# Reading the interface between a minibinder and galactoside O-acetyltransferase

The binder covers a largely helical surface of galactoside O-acetyltransferase from Gammaproteobacteria. Aliphatic and aromatic side chains near the target's N terminus form a long hydrophobic strip, bordered by positively charged lysines and arginines and by short stretches of loop.

Target sequence: MRKKLKLIYRAVIYFVSFPFALFYLCLRNLPNVNYKNVAISISRIPGELGITARQIFYRKTLAKCGQNLRVHFGAFIVYPEVEIGDNCTIEEFSIVSLCKIGNNVIVAARTSIMSGGNHHEVDDLDLMFTESLLPLKTVYIGSNVWIGTHAVIMNDISSGTVIAAGAVVTKVFDKNTIIGGVPANIIRLRGRE

The starting binder has 63 residues and three helices: SDEEDNAILSMLREGRIAYVEKLIKKAKAIGGGAKYALAVFELVLPDLKSPDWDKVLENIKNN

Computed backbone of the complex, before any changes:
Amino acid sequence: MRKKLKLIYRAVIYFVSFPFALFYLCLRNLPNVNYKNVAISISRIPGELGITARQIFYRKTLAKCGQNLRVHFGAFIVYPEVEIGDNCTIEEFSIVSLCKIGNNVIVAARTSIMSGGNHHEVDDLDLMFTESLLPLKTVYIGSNVWIGTHAVIMNDISSGTVIAAGAVVTKVFDKNTIIGGVPANIIRLRGRE
Amino acid sequence: SDEEDNAILSMLREGRIAYVEKLIKKAKAIGGGAKYALAVFELVLPDLKSPDWDKVLENIKNN
């Protein structure tokens, strides 16, 4: 009985969320509409209704989107070229830029996954920052990664990594590490022993 | 039971298909600017009928 009530609840949520997802898919398809702005707009639907609507939306708009993606309130994915695997969660107010993410990744709240860190020219003193724009760099995030709250990710993340809250990741580390700090460094290796 | 659970998922599947089919018919009748919505509905409809979408519905059952 408890199991059947969960199924009915999920089915109702999925049914009600579908018209919302369709609306934003239609909005995305209008001429001169920016993908990021649509993603921000659908991010404002609260609760399981919003999570389910965004799951449908991102499944249809991303270059690759696995099963069971959960994108919480206020979080959004900036580019349709992003790839995300199965069973990933992006918690409240996180911003996910150009990246490719494996399976079973948790992005805790208020985390920024950037498209690298070098977006404006800094060494040409004759060029204003507002006059330059350097190319985006795709960030690669493996599988089974846990990114703590308020983190800034500027480089690739190996599979099995745990990133402590507030870390600023500028370097690449080996798989199955726990890293933290500003700039982030190894705290320890994961393991039972 | 599995039969009752599958009936719920079948109703969800068929309801969405019927809903989108109705929207396609309305969008064709309206014409003009409705073409942008029609393109979306025509993209979504085959997906709702696909084995890949049936897998999504099955995941609802198993969670």
């Amino acid at each position: 009985m408890r199991k059947k009530l969960k199924l009915i609840y999920r089915a109702v949520i999925y049914f009600v969320s579908f018209p919302f997802a369709l609306f934003y898919l239609c909005l995305r398809n209008l001429p001169n509409v920016n993908y990021k702005n649509v993603a921000i707009s659908i991010s404002r639907i609260p609760g399981e209704l919003g999570i389910t609507a965004r799951q449908i939306f991102y499944r249809k708009t991303l270059a690759k989107c696995g099963q069971n993606l959960r994108v919480h309130f206020g979080a959004f994915i900036v580019y349709p070229e992003v790839e995300i695997g199965d069973n990933c969660t992006i918690e409240e107010f996180s911003i996910v830029s150009l990246c490719k993410i494996g399976n079973n990744v948790i992005v805790a709240a208020r985390t920024s996954i950037m498209s690298g860190g070098n977006h404006h020219e800094v060494d040409d003193l004759d060029l204003m920052f507002t006059e330059s724009l350097l190319p985006l760099k795709t960030v690669y995030i493996g599988s089974n990664v846990w990114i703590g709250t308020h983190a800034v990710i500027m480089n690739d993340i190996s599979s099995g990594t745990v990133i402590a809250a507030g870390a600023v990741v500028t370097k690449v580390f080996d798989k199955n590490t726990i890293i933290g700090g500003v700039p982030a460094n190894i705290i320890r290796l994961r393991g039972r022993e | 039971s599995d039969e009752e659970d599958n009936a719920i998922l079948s109703m969800l599947r068929e309801g969405r298909i019927a809903y989108v089919e109705k929207l396609i018919k309305k969008a064709k009748a309206i014409g003009g600017g409705a073409k942008y919505a029609l393109a979306v509905f025509e993209l979504v409809l085959p997906d709702l009928k696909s084995p890949d979408w049936d897998k999504v519905l099955e995941n609802i059952k198993n969670n």

Binder helix 1 follows the target from Lys4 to Leu22. Helix 2 meets target residues between Phe18 and Pro31 and also reaches Lys60, while helix 3 lies against the target's Arg10, Tyr14, Ile56 and Arg59.

All structures and binding outcomes here are computed predictions, not measurements. Each mutant is built from and compared with the template, the best design so far, and every mutation is in the binder.

## 1. Val20Leu

Val20Leu is predicted to destabilize the complex. In helix 1, Val20 rests against target Phe18, whereas the longer leucine meets target Leu22. Both side chains are hydrophobic, so the difference probably lies in shape and reach. The starting design remains the template.

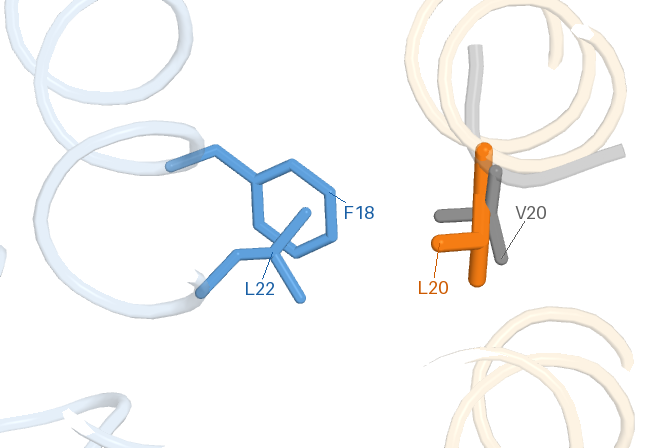
Val20Leu beside target Phe18 and Leu22, with the old side chain in gray, the new one in orange and target residues in blue. Dashes in these pictures mark polar contacts in a single prediction; the text counts only contacts that most of the models share.

## 2. Tyr36Leu

With Tyr36Leu, predicted affinity decreases sharply. Tyr36, in helix 2, lies against the target's loop residues Leu30 and Pro31 and forms a backbone hydrogen bond with target Asn29. The mutant cannot be placed reliably on the target. Since leucine has the same backbone groups, the missing aromatic side chain is the likely cause. Tyr36 stays.

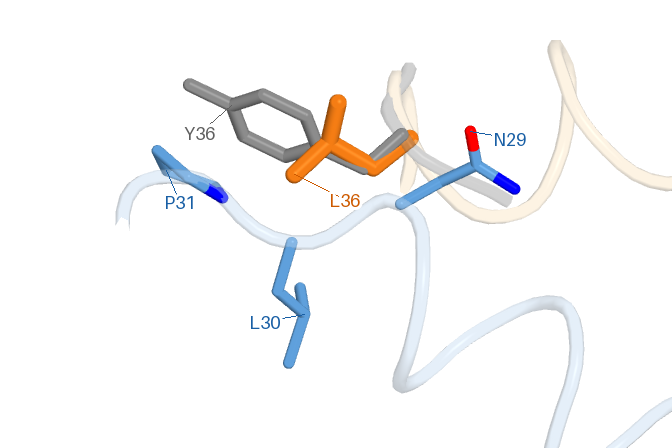
Tyr36Leu with target Asn29, Leu30 and Pro31.

## 3. Arg16Lys/Asn59Phe

The double mutation Arg16Lys/Asn59Phe is predicted to destabilize the complex severely. Arg16, in helix 1, contacts target Tyr14 and Phe18 and hydrogen bonds to the Tyr14 backbone. Asn59, in helix 3, only grazes target Gln67 and Asn68. No dependable binding mode emerges for the mutant. Losing the guanidinium group, placing a ring beside a polar loop, or both could be responsible. Neither mutation is kept.

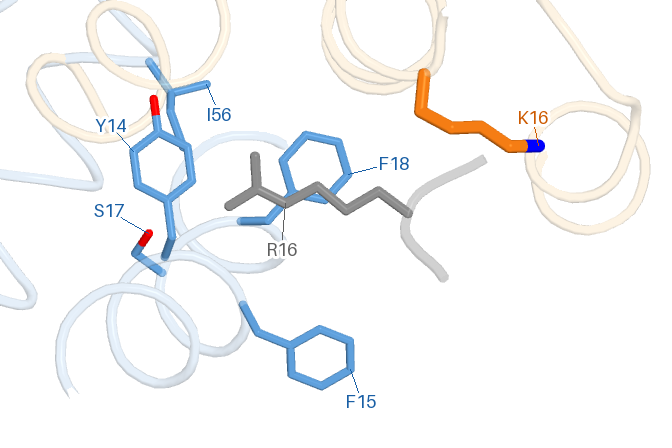
Arg16Lys laid onto the template's pose, with target residues including Tyr14, Phe15 and Phe18.

## 4. Phe41Trp

Phe41Trp brings a large decrease in predicted affinity. Phe41, in helix 2, sits against target Cys26, and with tryptophan there the binder's placement becomes uncertain. The larger indole may not fit the space that a phenyl ring occupies. The template keeps Phe41.

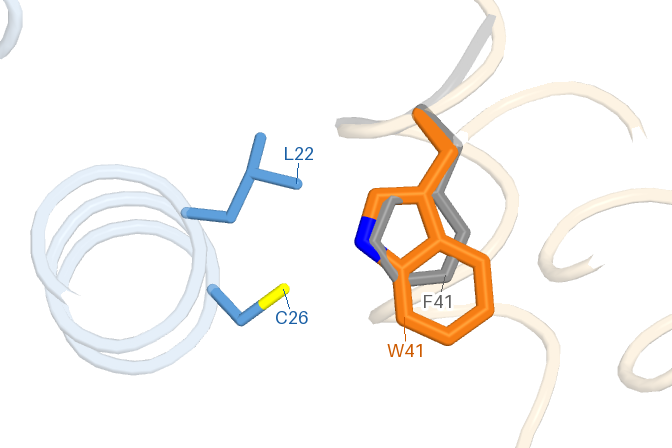
Phe41Trp beside target Leu22 and Cys26.

## 5. Asp5Leu

Predicted affinity decreases with Asp5Leu. Asp5, early in helix 1, touches target Leu7, and leucine reaches both Leu7 and Ile8. However, binder Glu4 loses its packing and salt bridge with target Lys4, which pairs with binder Asp2 instead, and binder Tyr19 leaves target Phe18. These shifts appear to outweigh the added hydrophobic contact, and Asp5 is retained.

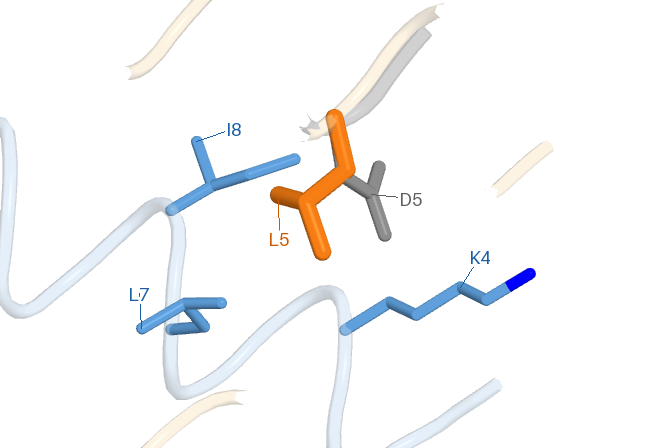
Asp5Leu with target Lys4, Leu7 and Ile8, the old binder laid onto the new pose.

## 6. Pro46Ala/Trp53Phe

Pro46Ala/Trp53Phe is predicted to stabilize the complex. Neither proline nor alanine at position 46 makes a lasting target contact. In helix 3, Trp53 touches target Tyr14, Ile56 and Arg59, while phenylalanine retains only Tyr14. Binder Asp47 gains packing against target Lys60, and binder Lys61 gains a backbone hydrogen bond with target Arg10. Binder Glu4, Arg16 and Tyr19 lose packing against target Lys4, Tyr14 and Leu22, respectively.

Removing a proline may steady helix 2, or the smaller ring may let helix 3 settle differently, but the two effects cannot be separated. This mutant becomes the template.

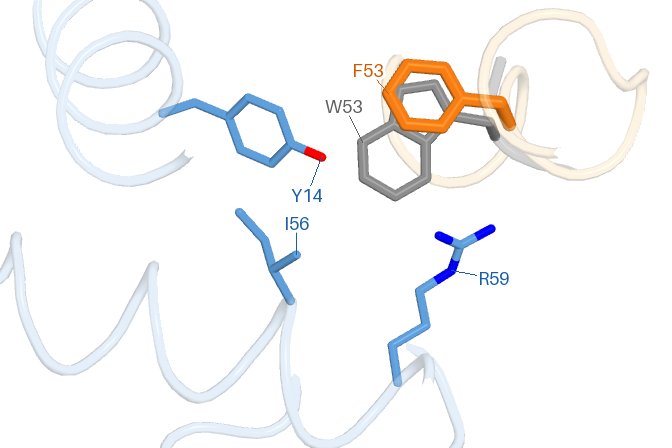
Trp53Phe with target Tyr14, Ile56 and Arg59.

## 7. Leu12Lys/Asn59Leu

For Leu12Lys/Asn59Leu, predicted affinity decreases steeply. In the current template, Leu12 of helix 1 lies against target Phe15, and Asn59 hydrogen bonds to target Asn68. The mutant has no trustworthy bound arrangement. It brings a charge to the hydrophobic strip and removes an amide beside a polar loop, and either could be costly. Both mutations are discarded.

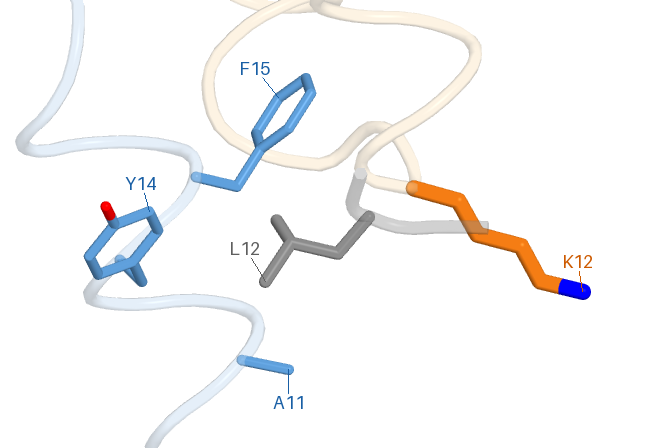
Leu12Lys laid onto the template's pose, beside target Ala11, Tyr14 and Phe15.

## 8. Leu43Asp

Predicted affinity increases with Leu43Asp. Leu43, in helix 2, has no persistent partner on the target, whereas aspartate forms a salt bridge with target Lys60. Binder Asp47 gives up its packing and salt bridge with that lysine, and binder Asn63 loses a hydrogen bond to target Asn68. Position 43 may simply be the better place from which to offer Lys60 a negative charge. The mutation joins the template.

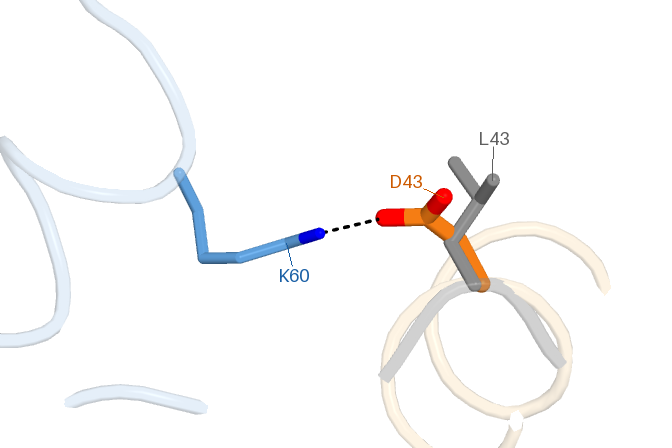
Leu43Asp beside target Lys60.

## 9. Phe41Ile

Phe41Ile is predicted to destabilize the complex. Where phenylalanine packs against target Cys26, isoleucine only brushes Cys26 and Leu22. Binder Ala37 picks up contact with Cys26, but binder Val44 loses target Leu22. Taken with Phe41Trp, this suggests a site matched to the size and flat shape of phenylalanine, which stays.

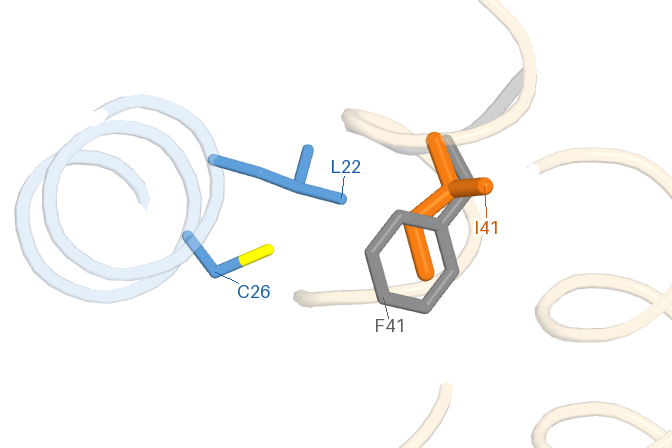
Phe41Ile with target Leu22 and Cys26.

## 10. Val56Ala

Val56Ala is predicted to destabilize the complex greatly. Val56, in helix 3, contacts target Tyr14 and Arg59, and alanine holds on to neither. Binder Phe53 also loses Tyr14, while binder Asp47 switches its salt bridge from target Arg59 to Lys60. The two methyl groups of valine seem to support the packing of this whole region. The template is unchanged.

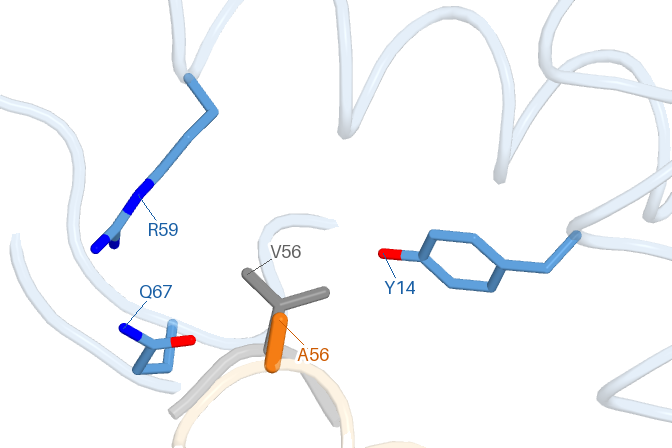
Val56Ala with target Tyr14, Arg59 and Gln67.

## 11. Arg16Leu

Arg16Leu brings a large increase in predicted affinity. In the current template, Arg16 touches target Phe15 and Phe18, and leucine contacts both as well as Tyr14. Binder Ile8 gains target Leu7 and Ile8, and binder Leu48 gains Phe18. Meanwhile, binder Tyr19 and Val20 leave Phe18, and binder Asp5 loses a salt bridge with target Lys4.

A compact nonpolar side chain probably suits this aromatic cluster because it fills the space without the cost of partly burying a charge. Arg16Leu is carried forward.

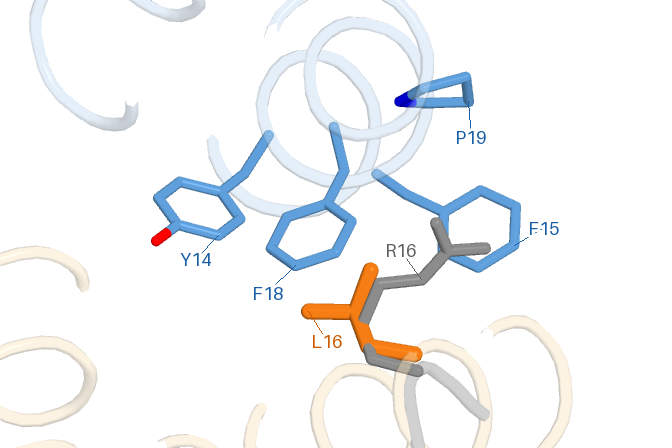
Arg16Leu among target Tyr14, Phe15, Phe18 and Pro19.

## 12. Leu48Ile

Leu48Ile leaves predicted affinity about the same. Both isomers reach target Phe18 from helix 2, so this contact appears insensitive to where the side chain branches. The template retains Leu48.

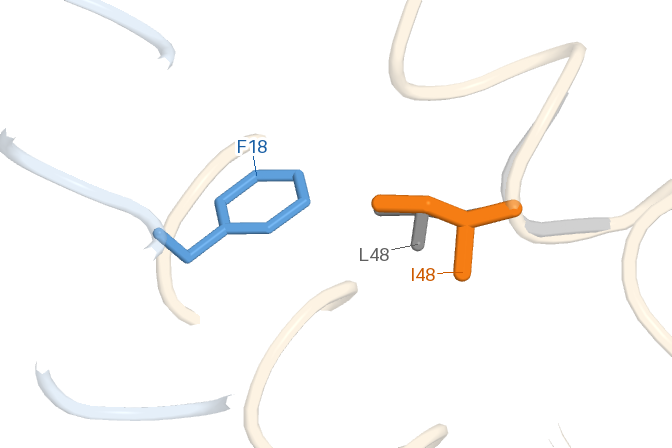
Leu48Ile beside target Phe18.

## 13. Ala37Leu

Ala37Leu is predicted neither to stabilize nor to destabilize the complex appreciably. Ala37, in helix 2, just reaches target Cys26, and leucine makes fuller contact. Binder Tyr19 and Val20 regain target Phe18, but binder Val44 loses target Leu22. The gains and the loss may cancel, and Ala37 stays.

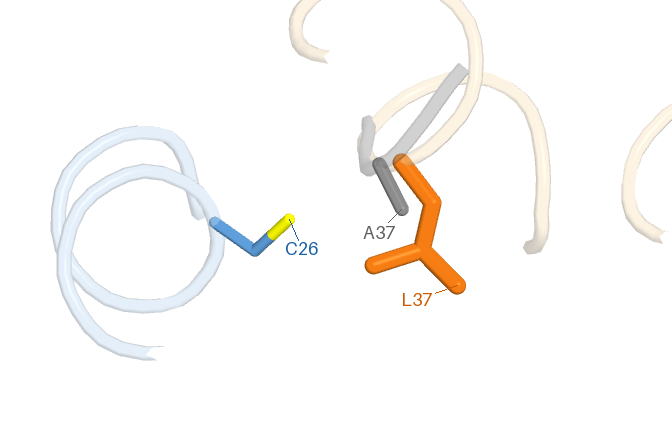
Ala37Leu beside target Cys26.

## 14. Leu12Ile

With Leu12Ile, predicted affinity is essentially unchanged. Leucine contacts target Ala11, Tyr14 and Phe15. Isoleucine keeps Ala11 and Phe15, and binder Ile8 loses target Leu7. Hydrophobic cover of Ala11 and Phe15 may be enough at this position. Leu12 remains in the template.

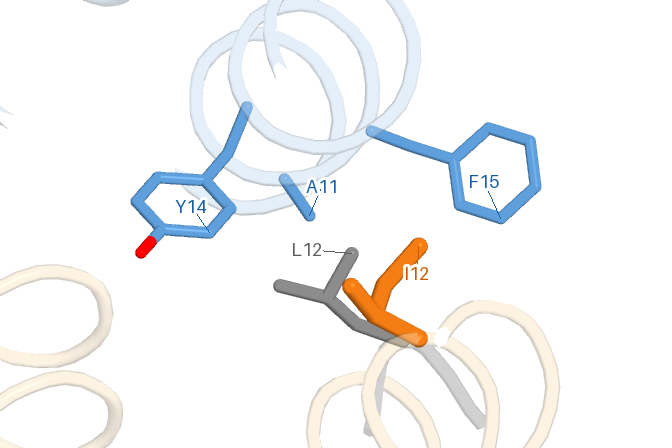
Leu12Ile with target Ala11, Tyr14 and Phe15.

## 15. Ala37Val

Ala37Val makes little difference to predicted affinity. Like leucine, valine packs against target Cys26, with binder Tyr19 and Val20 returning to target Phe18 and binder Val44 leaving target Leu22. Extra bulk here seems to redistribute the packing without improving it, and the mutation is not kept.

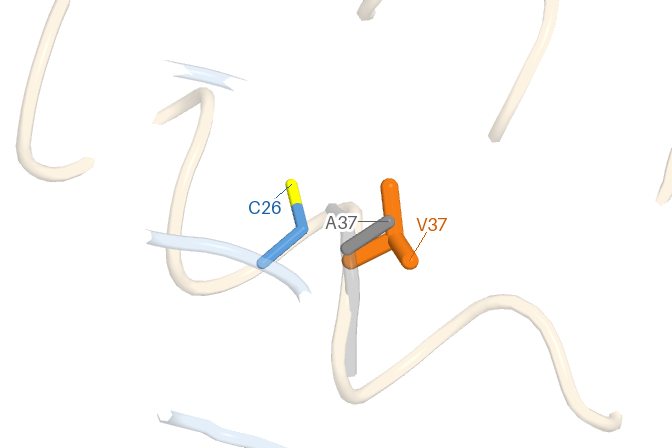
Ala37Val beside target Cys26.

## 16. Lys49Gln

Predicted affinity holds roughly steady with Lys49Gln. Neither side chain at this helix 2 position engages the target consistently, which probably explains why removing the charge matters so little. Lys49 is retained.

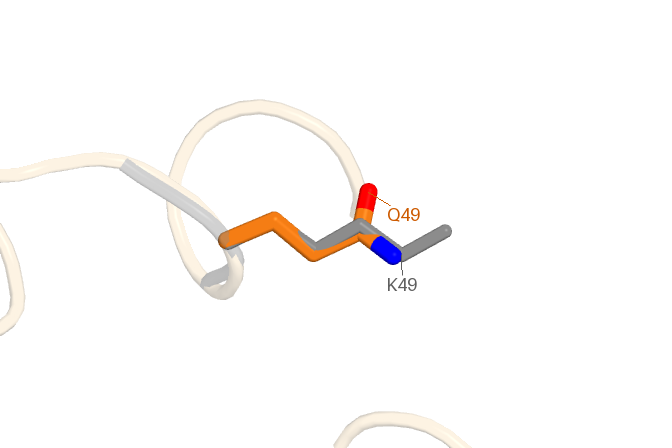
Lys49Gln, with no target residue close enough to be drawn.

## What this target wants from a binder

The best design overall is Arg16Leu/Leu43Asp/Pro46Ala/Trp53Phe, reached with mutant 11. Its predicted affinity is far higher than that of the starting binder, and its interface is modelled with confidence.

Final sequence: SDEEDNAILSMLREGLIAYVEKLIKKAKAIGGGAKYALAVFEDVLADLKSPDFDKVLENIKNN

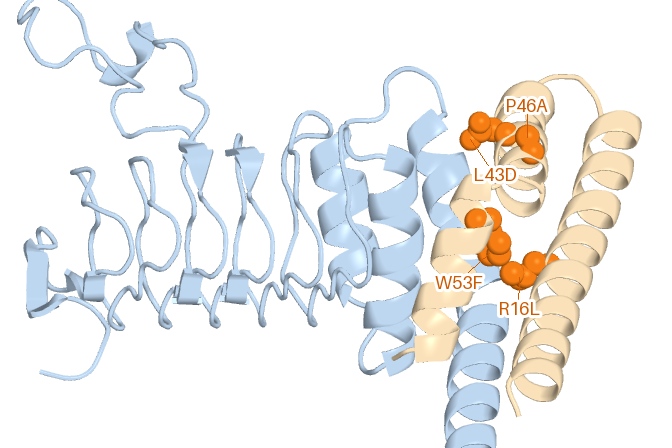
The whole final complex, with the target in pale blue, the binder in pale orange and the side chains that differ from the start as orange spheres.

The predictions favor nonpolar side chains around the target's Tyr14, Phe15 and Phe18. Leucine at binder position 16 touches this whole cluster and gives the largest predicted gain, while positions 12 and 48 accept either leucine or isoleucine. From helix 3, binder Val56 covers Tyr14 together with Phe53 and Ile60. Phe53 and Ala46 are favored as a pair, with their separate contributions unknown.

Further along the strip, the predictions favor particular aromatic shapes: binder Phe41 against target Leu22 and Cys26, and binder Tyr36 against target Leu30 and Pro31. Acidic side chains suit the basic border, where binder Glu4, Asp43 and Asp47 pair with target Lys4, Lys60 and Arg59, respectively. Of these, only Asp43 is tested by a mutation of its own.

The predictions argue against shrinking binder Val56 to alanine, replacing Tyr36 or Phe41 with an aliphatic residue, and enlarging Phe41 to tryptophan. Lysine at position 12 or 16 and a hydrophobic residue at 59 are also suspect, although they appear only in double mutants. Hydrophobic bulk alone is not enough: leucine at position 5 or 20 decreases predicted affinity, and leucine or valine at 37 adds nothing evident. The favored binder fits the strip closely with nonpolar side chains and meets its positive edge with negative charge.